An arginine flanked by a leucine and a tyrosine marks the binding site on this target, a DUF4325 domain-containing protein from Archaea. Together they offer a positive charge and a hydrophobic patch, bordered by polar loops and a pair of aspartates.

Target sequence: MITCQSETILSLRAQVSSNLALRYSADDLFDYINNLNESRIVLDFSGIESITRSFAHQYILNKSKSNKQIVECDVPINIKPMFELVERQHSNQRREAIIAI

Starting minibinder, 92 residues: SEEELDEEEKRFIVKVFKKLGVDADEAREFLYFALHKMTPEEIKRMLAKLLRRNRNKVREEDIDRLFRIILKLKNGGPEDIEDFFFFFLKNQ

The two are predicted to dock like this:
């Protein structure tokens, strides 16, 4: 019936906080995202002031498990290095692991 | 002094974060943000969500007390904060 891809834009600050501190916040975010009808989700990082390694790890893990296309925009320059580091670490771990059933 | 945490308050923080399912590294990261980057209102909102997710493990009065202790530490001087993190690292 429906073959059109649809998208929505979410403010990460509004959905979570400007200070991304705890793993549960990433879990709550993706519980919400994964129940949306849209297949493409644009997460707007405008106004994010800080991120912990714990949140970043949980976020990346949850993103990797989601069936949604996640697009991040407006990631502040002071947040980017932590986010990219954790993403690279996750990518390397996944590449080196043999998927076991 | 009134602004200094005693040993029981420090142990309470460690105990409650364990019950909330927040590991030692995560708790330290959160406390750093709470003390240096967050408003009291933001701290309260985040702790309320932790309570809601862990209502079978902690009581509301535990969360209320944790909040008051965090505010006490936040209003303390740099030496008090440094002493707390030294304690936290040693007793995790």
């Amino acid at each position: 019936m429906i073959t059109c891809q649809s998208e929505t834009i979410l403010s990460l600050r509004a959905q979570v906080s400007s200070n991304l501190a705890l793993r549960y916040s990433a879990d709550d975010l993706f519980d919400y995202i994964n129940n949306l009808n849209e297949s493409r989700i644009v997460l707007d990082f405008s106004g994010i002031e800080s991120i912990t390694r714990s949140f970043a790890h949980q976020y990346i893990l949850n993103k990797s498990k989601s069936n949604k296309q996640i697009v991040e925009c407006d990631v502040p320059i002071n947040i980017k290095p932590m986010f990219e580091l954790v993403e690279r670490q996750h990518s390397n771990q996944r590449r080196e692991a043999i998927i076991a059933i | 002094s009134e602004e200094e945490l005693d040993e029981e308050e420090k142990r309470f923080i460690v105990k409650v974060f364990k019950k909330l399912g927040v590991d030692a590294d995560e708790a330290r990261e959160f406390l750093y943000f709470a003390l240096h980057k967050m408003t009291p209102e933001e701290i309260k909102r985040m702790l309320a969500k932790l309570l809601r997710r862990n209502r079978n493990k902690v009581r509301e009065e535990d969360i209320d007390r944790l909040f008051r202790i965090i505010l006490k530490l936040k209003n303390g001087g740099p030496e008090d904060i440094e002493d707390f993190f030294f304690f936290f690292l040693k007793n995790q």

All structures here are computed, and so is every gain or loss in binding, with no measurement to confirm them.

At the start, the binder's second helix lies against target Leu22, Arg23 and the stretch from Ser50 to Ser54. Its third helix covers target Tyr24 and reaches Ser17, Asn19, Asp27 and Asp28. Each step makes its edits to the running best, which at first is the starting binder.

Step 1. What happens with phenylalanine in place of Glu26, tryptophan in place of Phe30 and lysine in place of Glu42?

Result: Predicted affinity falls sharply, and no reliable bound arrangement emerges. Binder Glu26 normally makes a salt bridge with target Arg23 and a hydrogen bond to its backbone, neither of which a phenyl ring can supply. The other edits enlarge the ring against target Leu22 and reverse the charge beside Ser17 and Asn19, so any of the three could contribute.

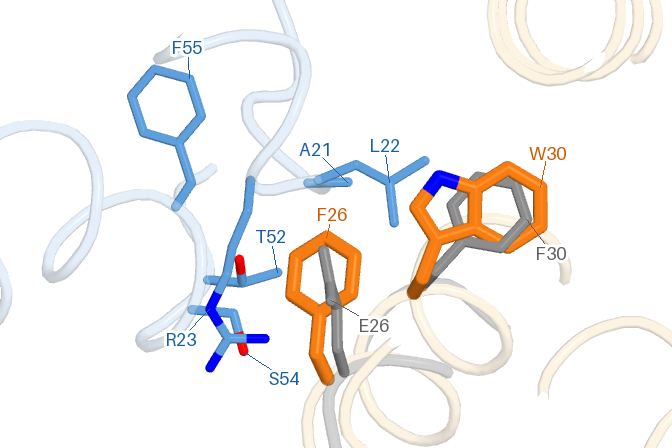
Phenylalanine in place of Glu26 and tryptophan in place of Phe30, overlaid on the earlier pose near target Leu22 and Arg23, with old side chains gray, new ones orange and target residues blue. Each close-up shows one of several predicted models, with close polar atoms joined by dashes; some don't hold up in repeat predictions, and the text doesn't count them.

Step 2. What follows from arginine in place of Glu29, lysine in place of Leu50 and tyrosine in place of Arg53?

Result: The predicted effect is strongly negative, and the binder cannot be placed with confidence. In the running best, Glu29 hydrogen-bonds to target Ser54, Leu50 rests on target Leu22 and Tyr24, and binder Arg53 pairs with target Asp27 and Asp28. Disrupting those polar pairings while putting a charge on the hydrophobic patch is a plausible cause.

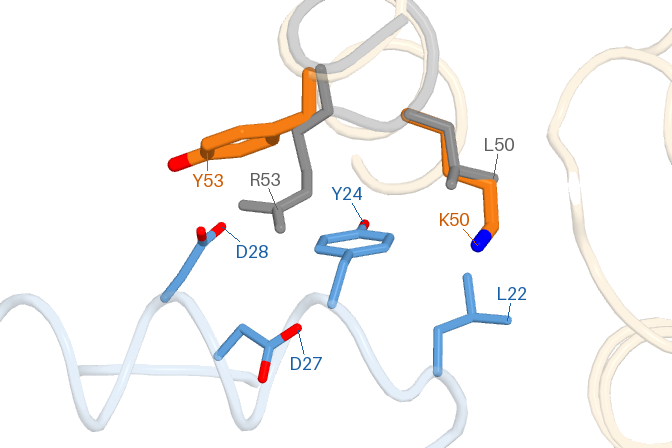
Tyrosine in place of Arg53 and lysine in place of Leu50, overlaid on the earlier pose near target Leu22, Tyr24, Asp27 and Asp28.

Step 3. How does the binder fare with glycine in place of Thr39, tyrosine in place of Phe67 and threonine in place of Gly77?

Result: Predicted affinity rises, and this becomes the running best. Positions 39 and 77 lie in loops and 67 in the fourth helix. None keeps steady contact with the target before or after, so the contacts do not explain the gain.

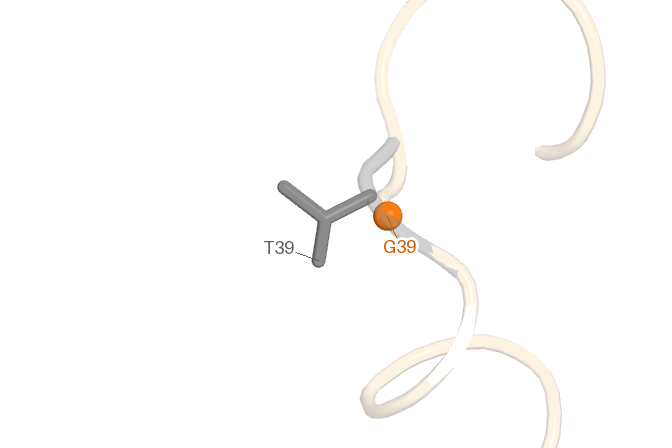
Glycine in place of Thr39, with no target residue near enough to draw.

Step 4. What about phenylalanine in place of Leu20, glutamate in place of Phe33 and tyrosine in place of Asn54?

Result: Predicted affinity falls steeply, leaving no dependable model of the complex. Of these binder residues, only Phe33 in the second helix has steady contacts, lying across target Ala21, Ser50, Ile51 and Thr52. A carboxylate may be costly to bury there, though the other edits could disturb the binder's fold.

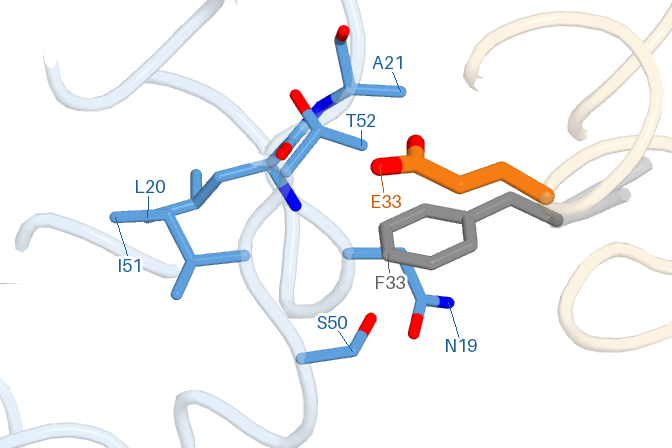
Glutamate in place of Phe33, overlaid on the earlier pose near target Ala21 and Ser50 to Thr52.

Step 5. What comes of methionine in place of Glu29, tyrosine in place of Phe33 and tyrosine in place of Met38?

Result: The predicted effect is negative. Binder Met29 gives up the hydrogen bonds to target Ser54 and takes over the surface Phe33 covered, while Tyr33 shifts to target Asn19. In the binder's loop, Tyr38 hydrogen-bonds to target Ser17 and Asn19, but binder Glu42 loses those same partners. New contacts, including a salt bridge from binder Lys37 to target Glu49, apparently fail to repay the losses.

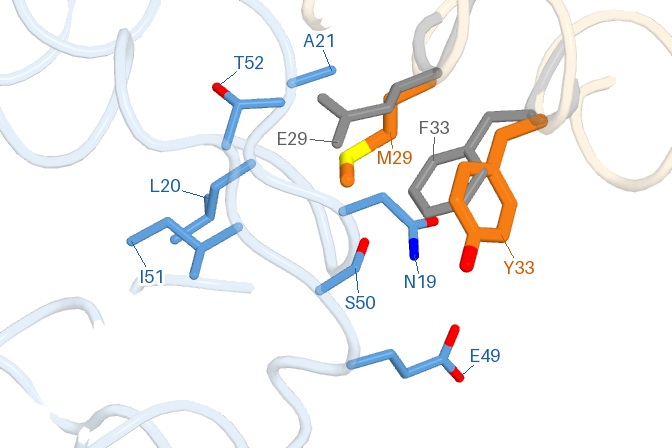
Methionine in place of Glu29 and tyrosine in place of Phe33 near target Asn19, Ala21 and Thr52, with the old binder overlaid on the new pose.

Step 6. What happens with tyrosine in place of Glu26, leucine in place of Glu29 and isoleucine in place of Lys37?

Result: Predicted affinity falls a long way, and the binder's position becomes uncertain. The second helix loses the carboxylates that engage target Arg23 and Ser54, along with the lysine beside target Asn19 and Ser50. Greasier side chains probably suit this polar surface poorly.

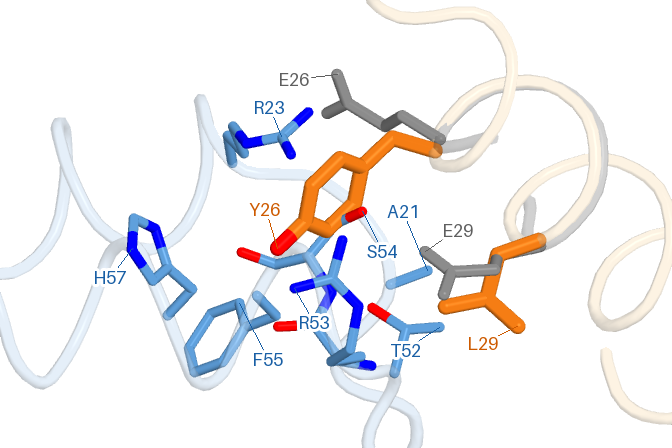
Tyrosine in place of Glu26 and leucine in place of Glu29, overlaid on the earlier pose near target Arg23, Thr52 and Ser54.

Step 7. What is the effect of asparagine in place of Asp23, leucine in place of Lys37 and phenylalanine in place of Leu50?

Result: The predicted effect is strongly negative, with no trustworthy pose to inspect. Asparagine cannot keep the salt bridge from binder Asp23, a loop residue, to target Arg23. A rigid ring may also crowd target Leu22 and Tyr24, and the share due to losing the lysine beside target Ser50 is unknown.

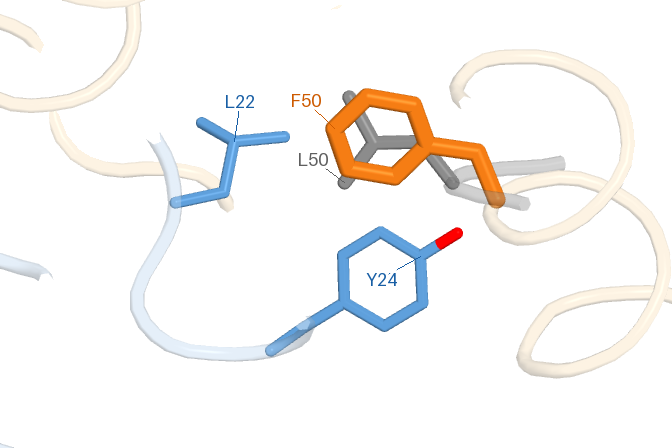
Phenylalanine in place of Leu50, with target Leu22 and Tyr24.

Step 8. What about isoleucine in place of Glu26, threonine in place of Glu29 and valine in place of Phe30?

Result: Predicted affinity falls sharply, and no convincing complex forms in the model. The edits remove the acids facing target Arg23 and Ser54 and shrink the cover over Leu22. All three new side chains are beta-branched, which may also weaken the second helix.

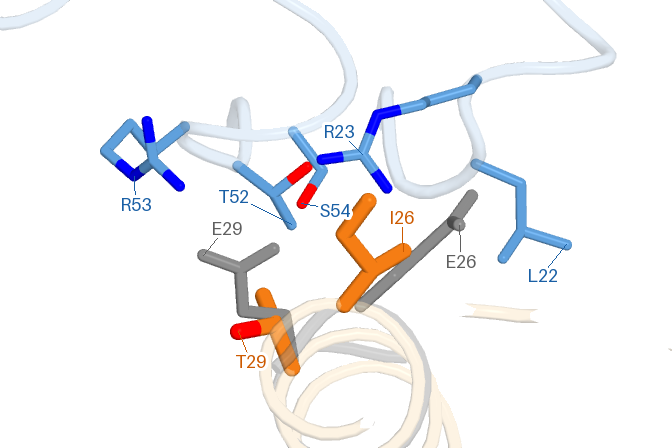
Isoleucine in place of Glu26 and threonine in place of Glu29, overlaid on the earlier pose near target Arg23, Thr52 and Ser54.

Step 9. What follows from glutamate in place of Asp25, lysine in place of Glu79 and aspartate in place of Phe86?

Result: The predicted effect is positive, and all three edits join the running best. The longer Glu25, in the second helix, just grazes target Arg53 and Ser54, and binder Glu29 gains a hydrogen bond to the backbone of target Arg53. An acid reaching toward that arginine may help, but its effect cannot be separated from the two fifth-helix edits, which make no lasting target contact.

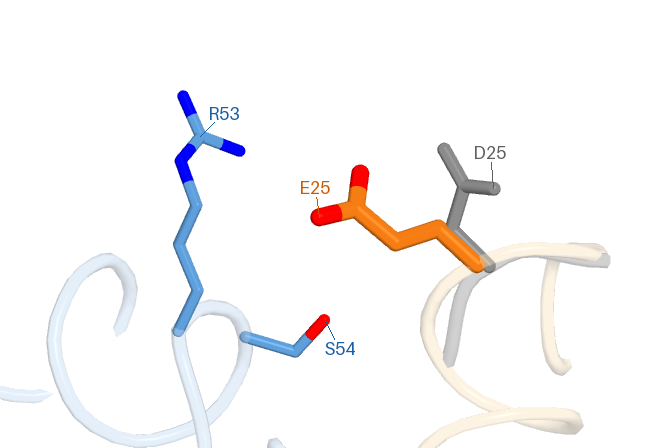
Glutamate in place of Asp25, with target Arg53 and Ser54.

Step 10. How does the binder fare with aspartate in place of Glu26, leucine in place of Phe33 and aspartate in place of Glu42?

Result: Predicted affinity falls steeply despite the conservative chemistry. Binder Asp26 keeps the salt bridge to target Arg23 but loses the backbone hydrogen bond and the packing against Leu22 and Arg23, and binder Asp23 loses its own salt bridge. Binder Leu33 lets go of target Ile51, while Asp42 still bonds to target Ser17 and Asn19. The pattern suggests that reach matters at position 26 as well as charge.

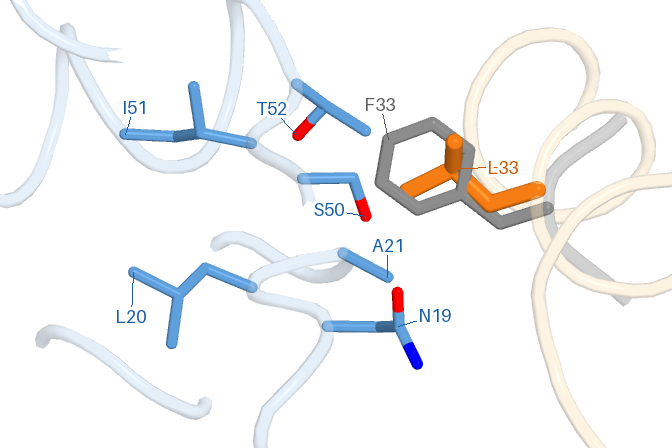
Leucine in place of Phe33, with target Ala21 and Ser50 to Thr52.

Step 11. What comes of alanine in place of Glu26, asparagine in place of Glu29 and leucine in place of Lys49?

Result: The predicted effect is large and negative, and the pose is unresolved. Alanine has no charge to offer target Arg23, and asparagine may be too short to bond with target Arg53 and Ser54. The third-helix edit also changes what lies against target Tyr24.

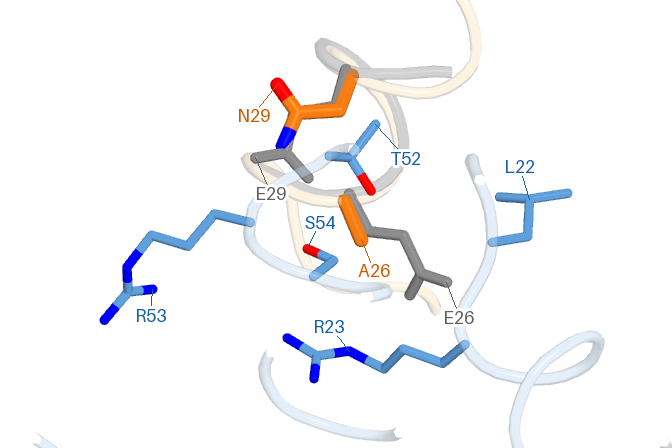
Alanine in place of Glu26 and asparagine in place of Glu29, overlaid on the earlier pose near target Arg23, Arg53 and Ser54.

Step 12. What happens with arginine in place of Glu29, arginine in place of Lys37 and aspartate in place of Glu42?

Result: Predicted affinity falls heavily, without a reliable placement. Binder Glu29 accepts hydrogen bonds from the target backbone at Arg53 and Ser54, whereas arginine is a donor and brings positive charge near the target's own. That reversal seems a likelier cause than the two charge-preserving edits, though it is not tested alone.

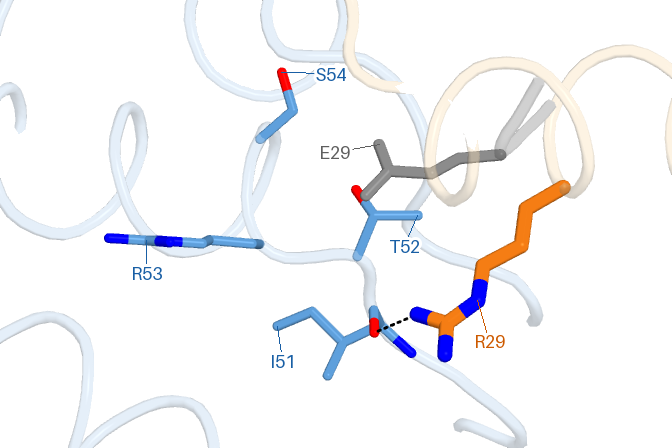
Arginine in place of Glu29, with target Thr52, Arg53 and Ser54.

Step 13. What about asparagine in place of Glu26, histidine in place of Glu29 and aspartate in place of Glu42?

Result: The predicted effect is strongly negative, and the model settles on no clear complex. Asparagine and histidine can both hydrogen-bond, but they lack glutamate's negative charge and shape. Polarity alone seems insufficient beside target Arg23 and Ser54, and the shorter acid at binder position 42 may add to the cost.

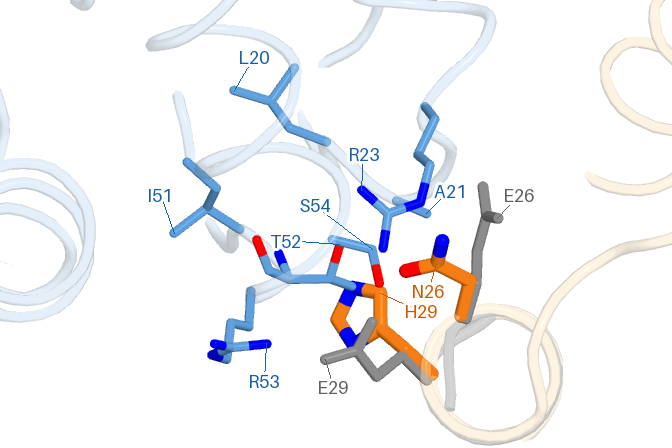
Histidine in place of Glu29 and asparagine in place of Glu26, overlaid on the earlier pose near target Arg23, Thr52 and Ser54.

Step 14. What is the effect of lysine in place of Glu26, arginine in place of Lys37 and aspartate in place of Glu42?

Result: Predicted affinity falls sharply, and the new contacts cannot be read with confidence. Lysine at binder position 26 would turn attraction to target Arg23 into repulsion. This probably outweighs the bulkier base beside target Ser50 and the shorter acid beside Ser17 and Asn19.

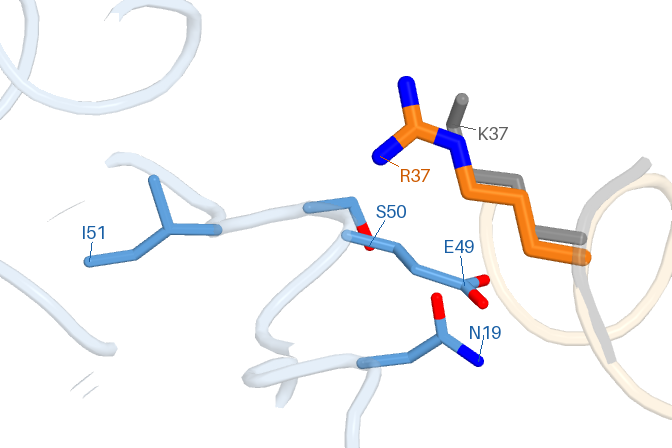
Arginine in place of Lys37, overlaid on the earlier pose near target Asn19, Glu49 and Ser50.

Step 15. What follows from phenylalanine in place of Met38, tryptophan in place of Met46 and leucine in place of Lys49?

Result: Predicted affinity holds about level, so the running best is unchanged. In the third helix, Trp46 spreads beyond target Leu22 to Val16, Ser17, Ala21 and Ser25, but lacks Met46's backbone hydrogen bond with Tyr24. Binder Leu49 touches target Tyr24 and Ser25, and Phe38 stays against target Asn19, which loses its hydrogen bond with binder Glu42. Added packing and lost bonds may roughly cancel.

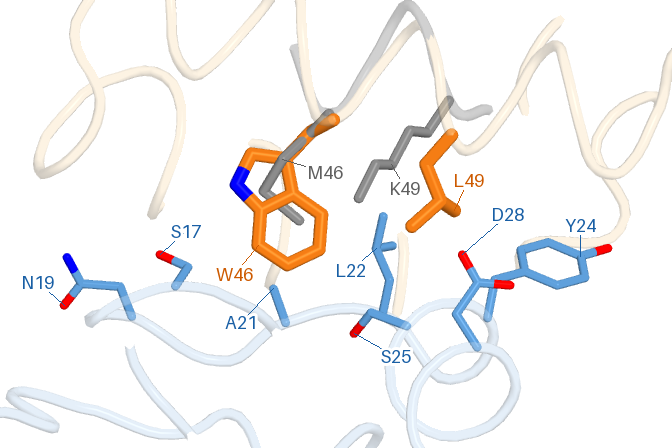
Tryptophan in place of Met46 and leucine in place of Lys49, with target Ser17, Leu22, Tyr24 and Ser25.

Step 16. How does the binder fare with glutamine in place of Glu26, asparagine in place of Glu29 and leucine in place of Phe30?

Result: The predicted effect is heavily negative, with no credible bound pose. Glutamine has glutamate's length without its charge, which hints that the salt bridge to target Arg23 matters. The accompanying changes beside target Ser54 and Leu22 prevent a firm assignment.

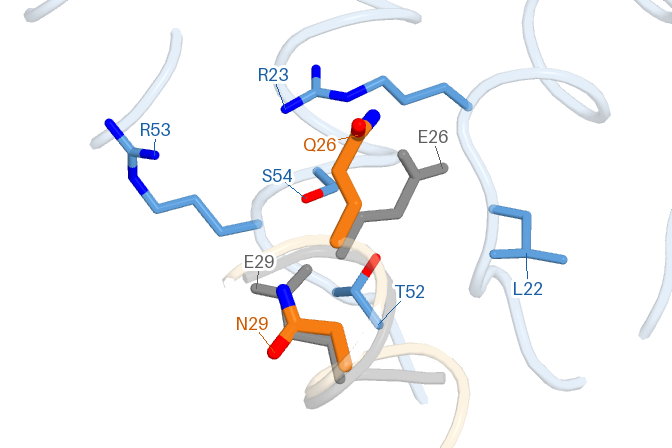
Glutamine in place of Glu26 and asparagine in place of Glu29, overlaid on the earlier pose near target Leu22, Arg23 and Ser54.

Step 17. What comes of leucine in place of Lys37, tyrosine in place of Glu42 and tyrosine in place of Lys49?

Result: Predicted affinity falls far, and the binding geometry is left in doubt. The two lysines normally lean on target Ser50 and Tyr24, while binder Glu42 bonds to target Ser17 and Asn19. A bulky phenol may be unable to copy that pairing, although all three edits remain suspects.

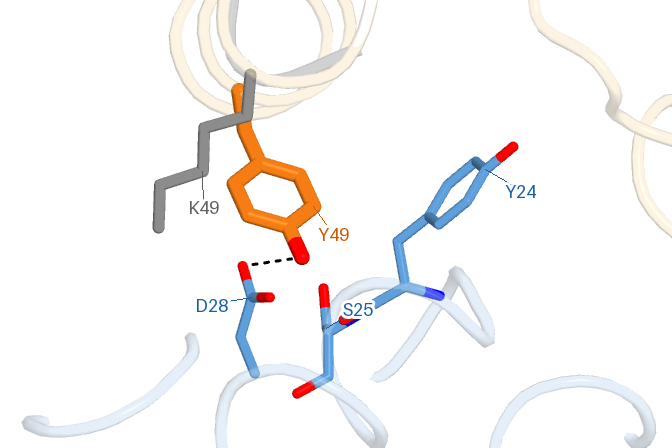
Tyrosine in place of Lys49, overlaid on the earlier pose near target Tyr24, Ser25 and Asp28.

Step 18. What about serine in place of Glu42, valine in place of Lys49 and lysine in place of Arg53?

Result: The predicted effect is strongly negative, and no firm pose is found. Along the third helix, serine probably falls short of target Ser17 and Asn19, and valine offers less reach toward Tyr24. Lysine keeps a charge for target Asp28 but lacks arginine's flat guanidinium group, which may suit the neighboring tyrosine better.

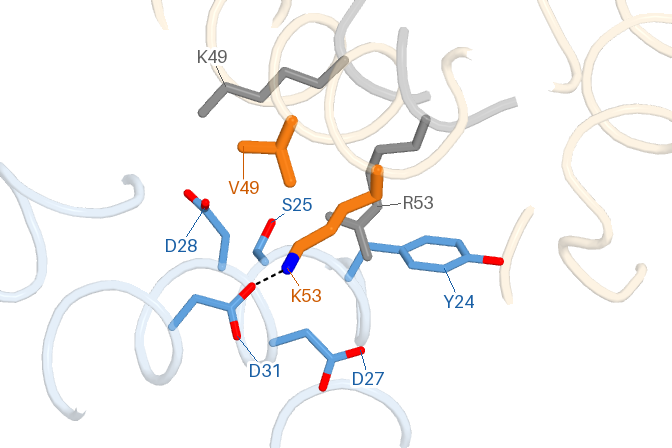
Lysine in place of Arg53 and valine in place of Lys49, overlaid on the earlier pose near target Tyr24, Asp27 and Asp28.

Step 19. What happens with glycine in place of Glu3, threonine in place of Asp6 and valine in place of Phe33?

Result: Predicted affinity rises, and the edits are carried forward. Binder Val33 keeps target Ala21 and picks up Asn19 while leaving Ser50, Ile51 and Thr52, and binder Glu29 loses its bond to the backbone of target Arg53. Positions 3 and 6, in the binder's opening loop, have no stable target contact. The contacts do not readily explain the gain, and no single edit can take the credit.

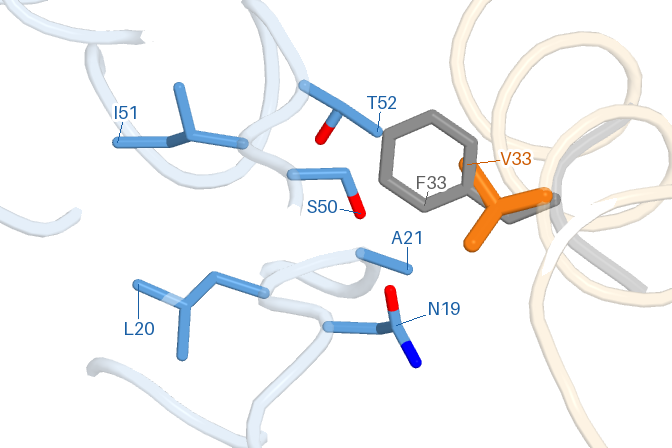
Valine in place of Phe33, with target Asn19, Ala21 and Ser50 to Thr52.

The overall best design combines the edits of steps 3, 9 and 19. Its predicted affinity is far above that of the start, and its interface is modelled with confidence.

Final sequence: SEGELTEEEKRFIVKVFKKLGVDAEEAREFLYVALHKMGPEEIKRMLAKLLRRNRNKVREEDIDRLYRIILKLKNGTPKDIEDFFDFFLKNQ

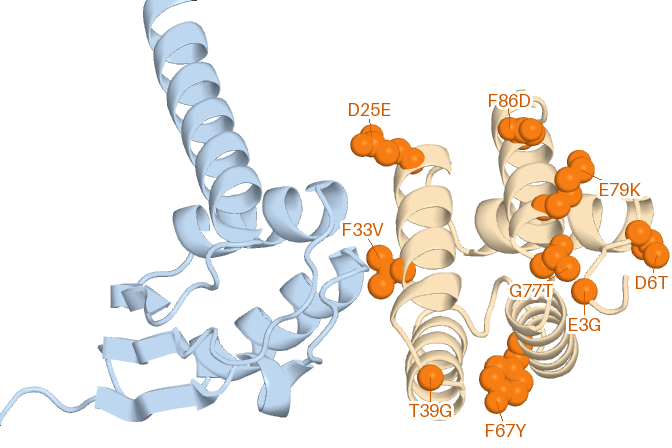
The final complex, with the target pale blue, the binder pale orange and side chains that differ from the start as orange spheres.

Because edits always come in groups, the lessons for single positions are inferences. The predictions favor glutamate at binder positions 26 and 29, with the charge and length to engage target Arg23, Ser54 and their backbone, supported by binder Asp23. Every variant that replaces either glutamate has lower predicted affinity. They also favor hydrophobic cover for target Leu22 from binder Phe30, Met46 and Leu50, glutamate at 42 for target Ser17 and Asn19, and arginine at 53 for target Tyr24, Asp27 and Asp28.

Binder positions 38, 46 and 49 accept a set of more hydrophobic side chains without predicted gain. Position 33 accommodates a small valine, although the variants with leucine, tyrosine or glutamate there fare worse. Overall, the predictions favor keeping the polar anchors intact while varying the surroundings, and they argue against shortening, neutralizing or reversing the interface acids, or trading their hydrogen bonds for bulk.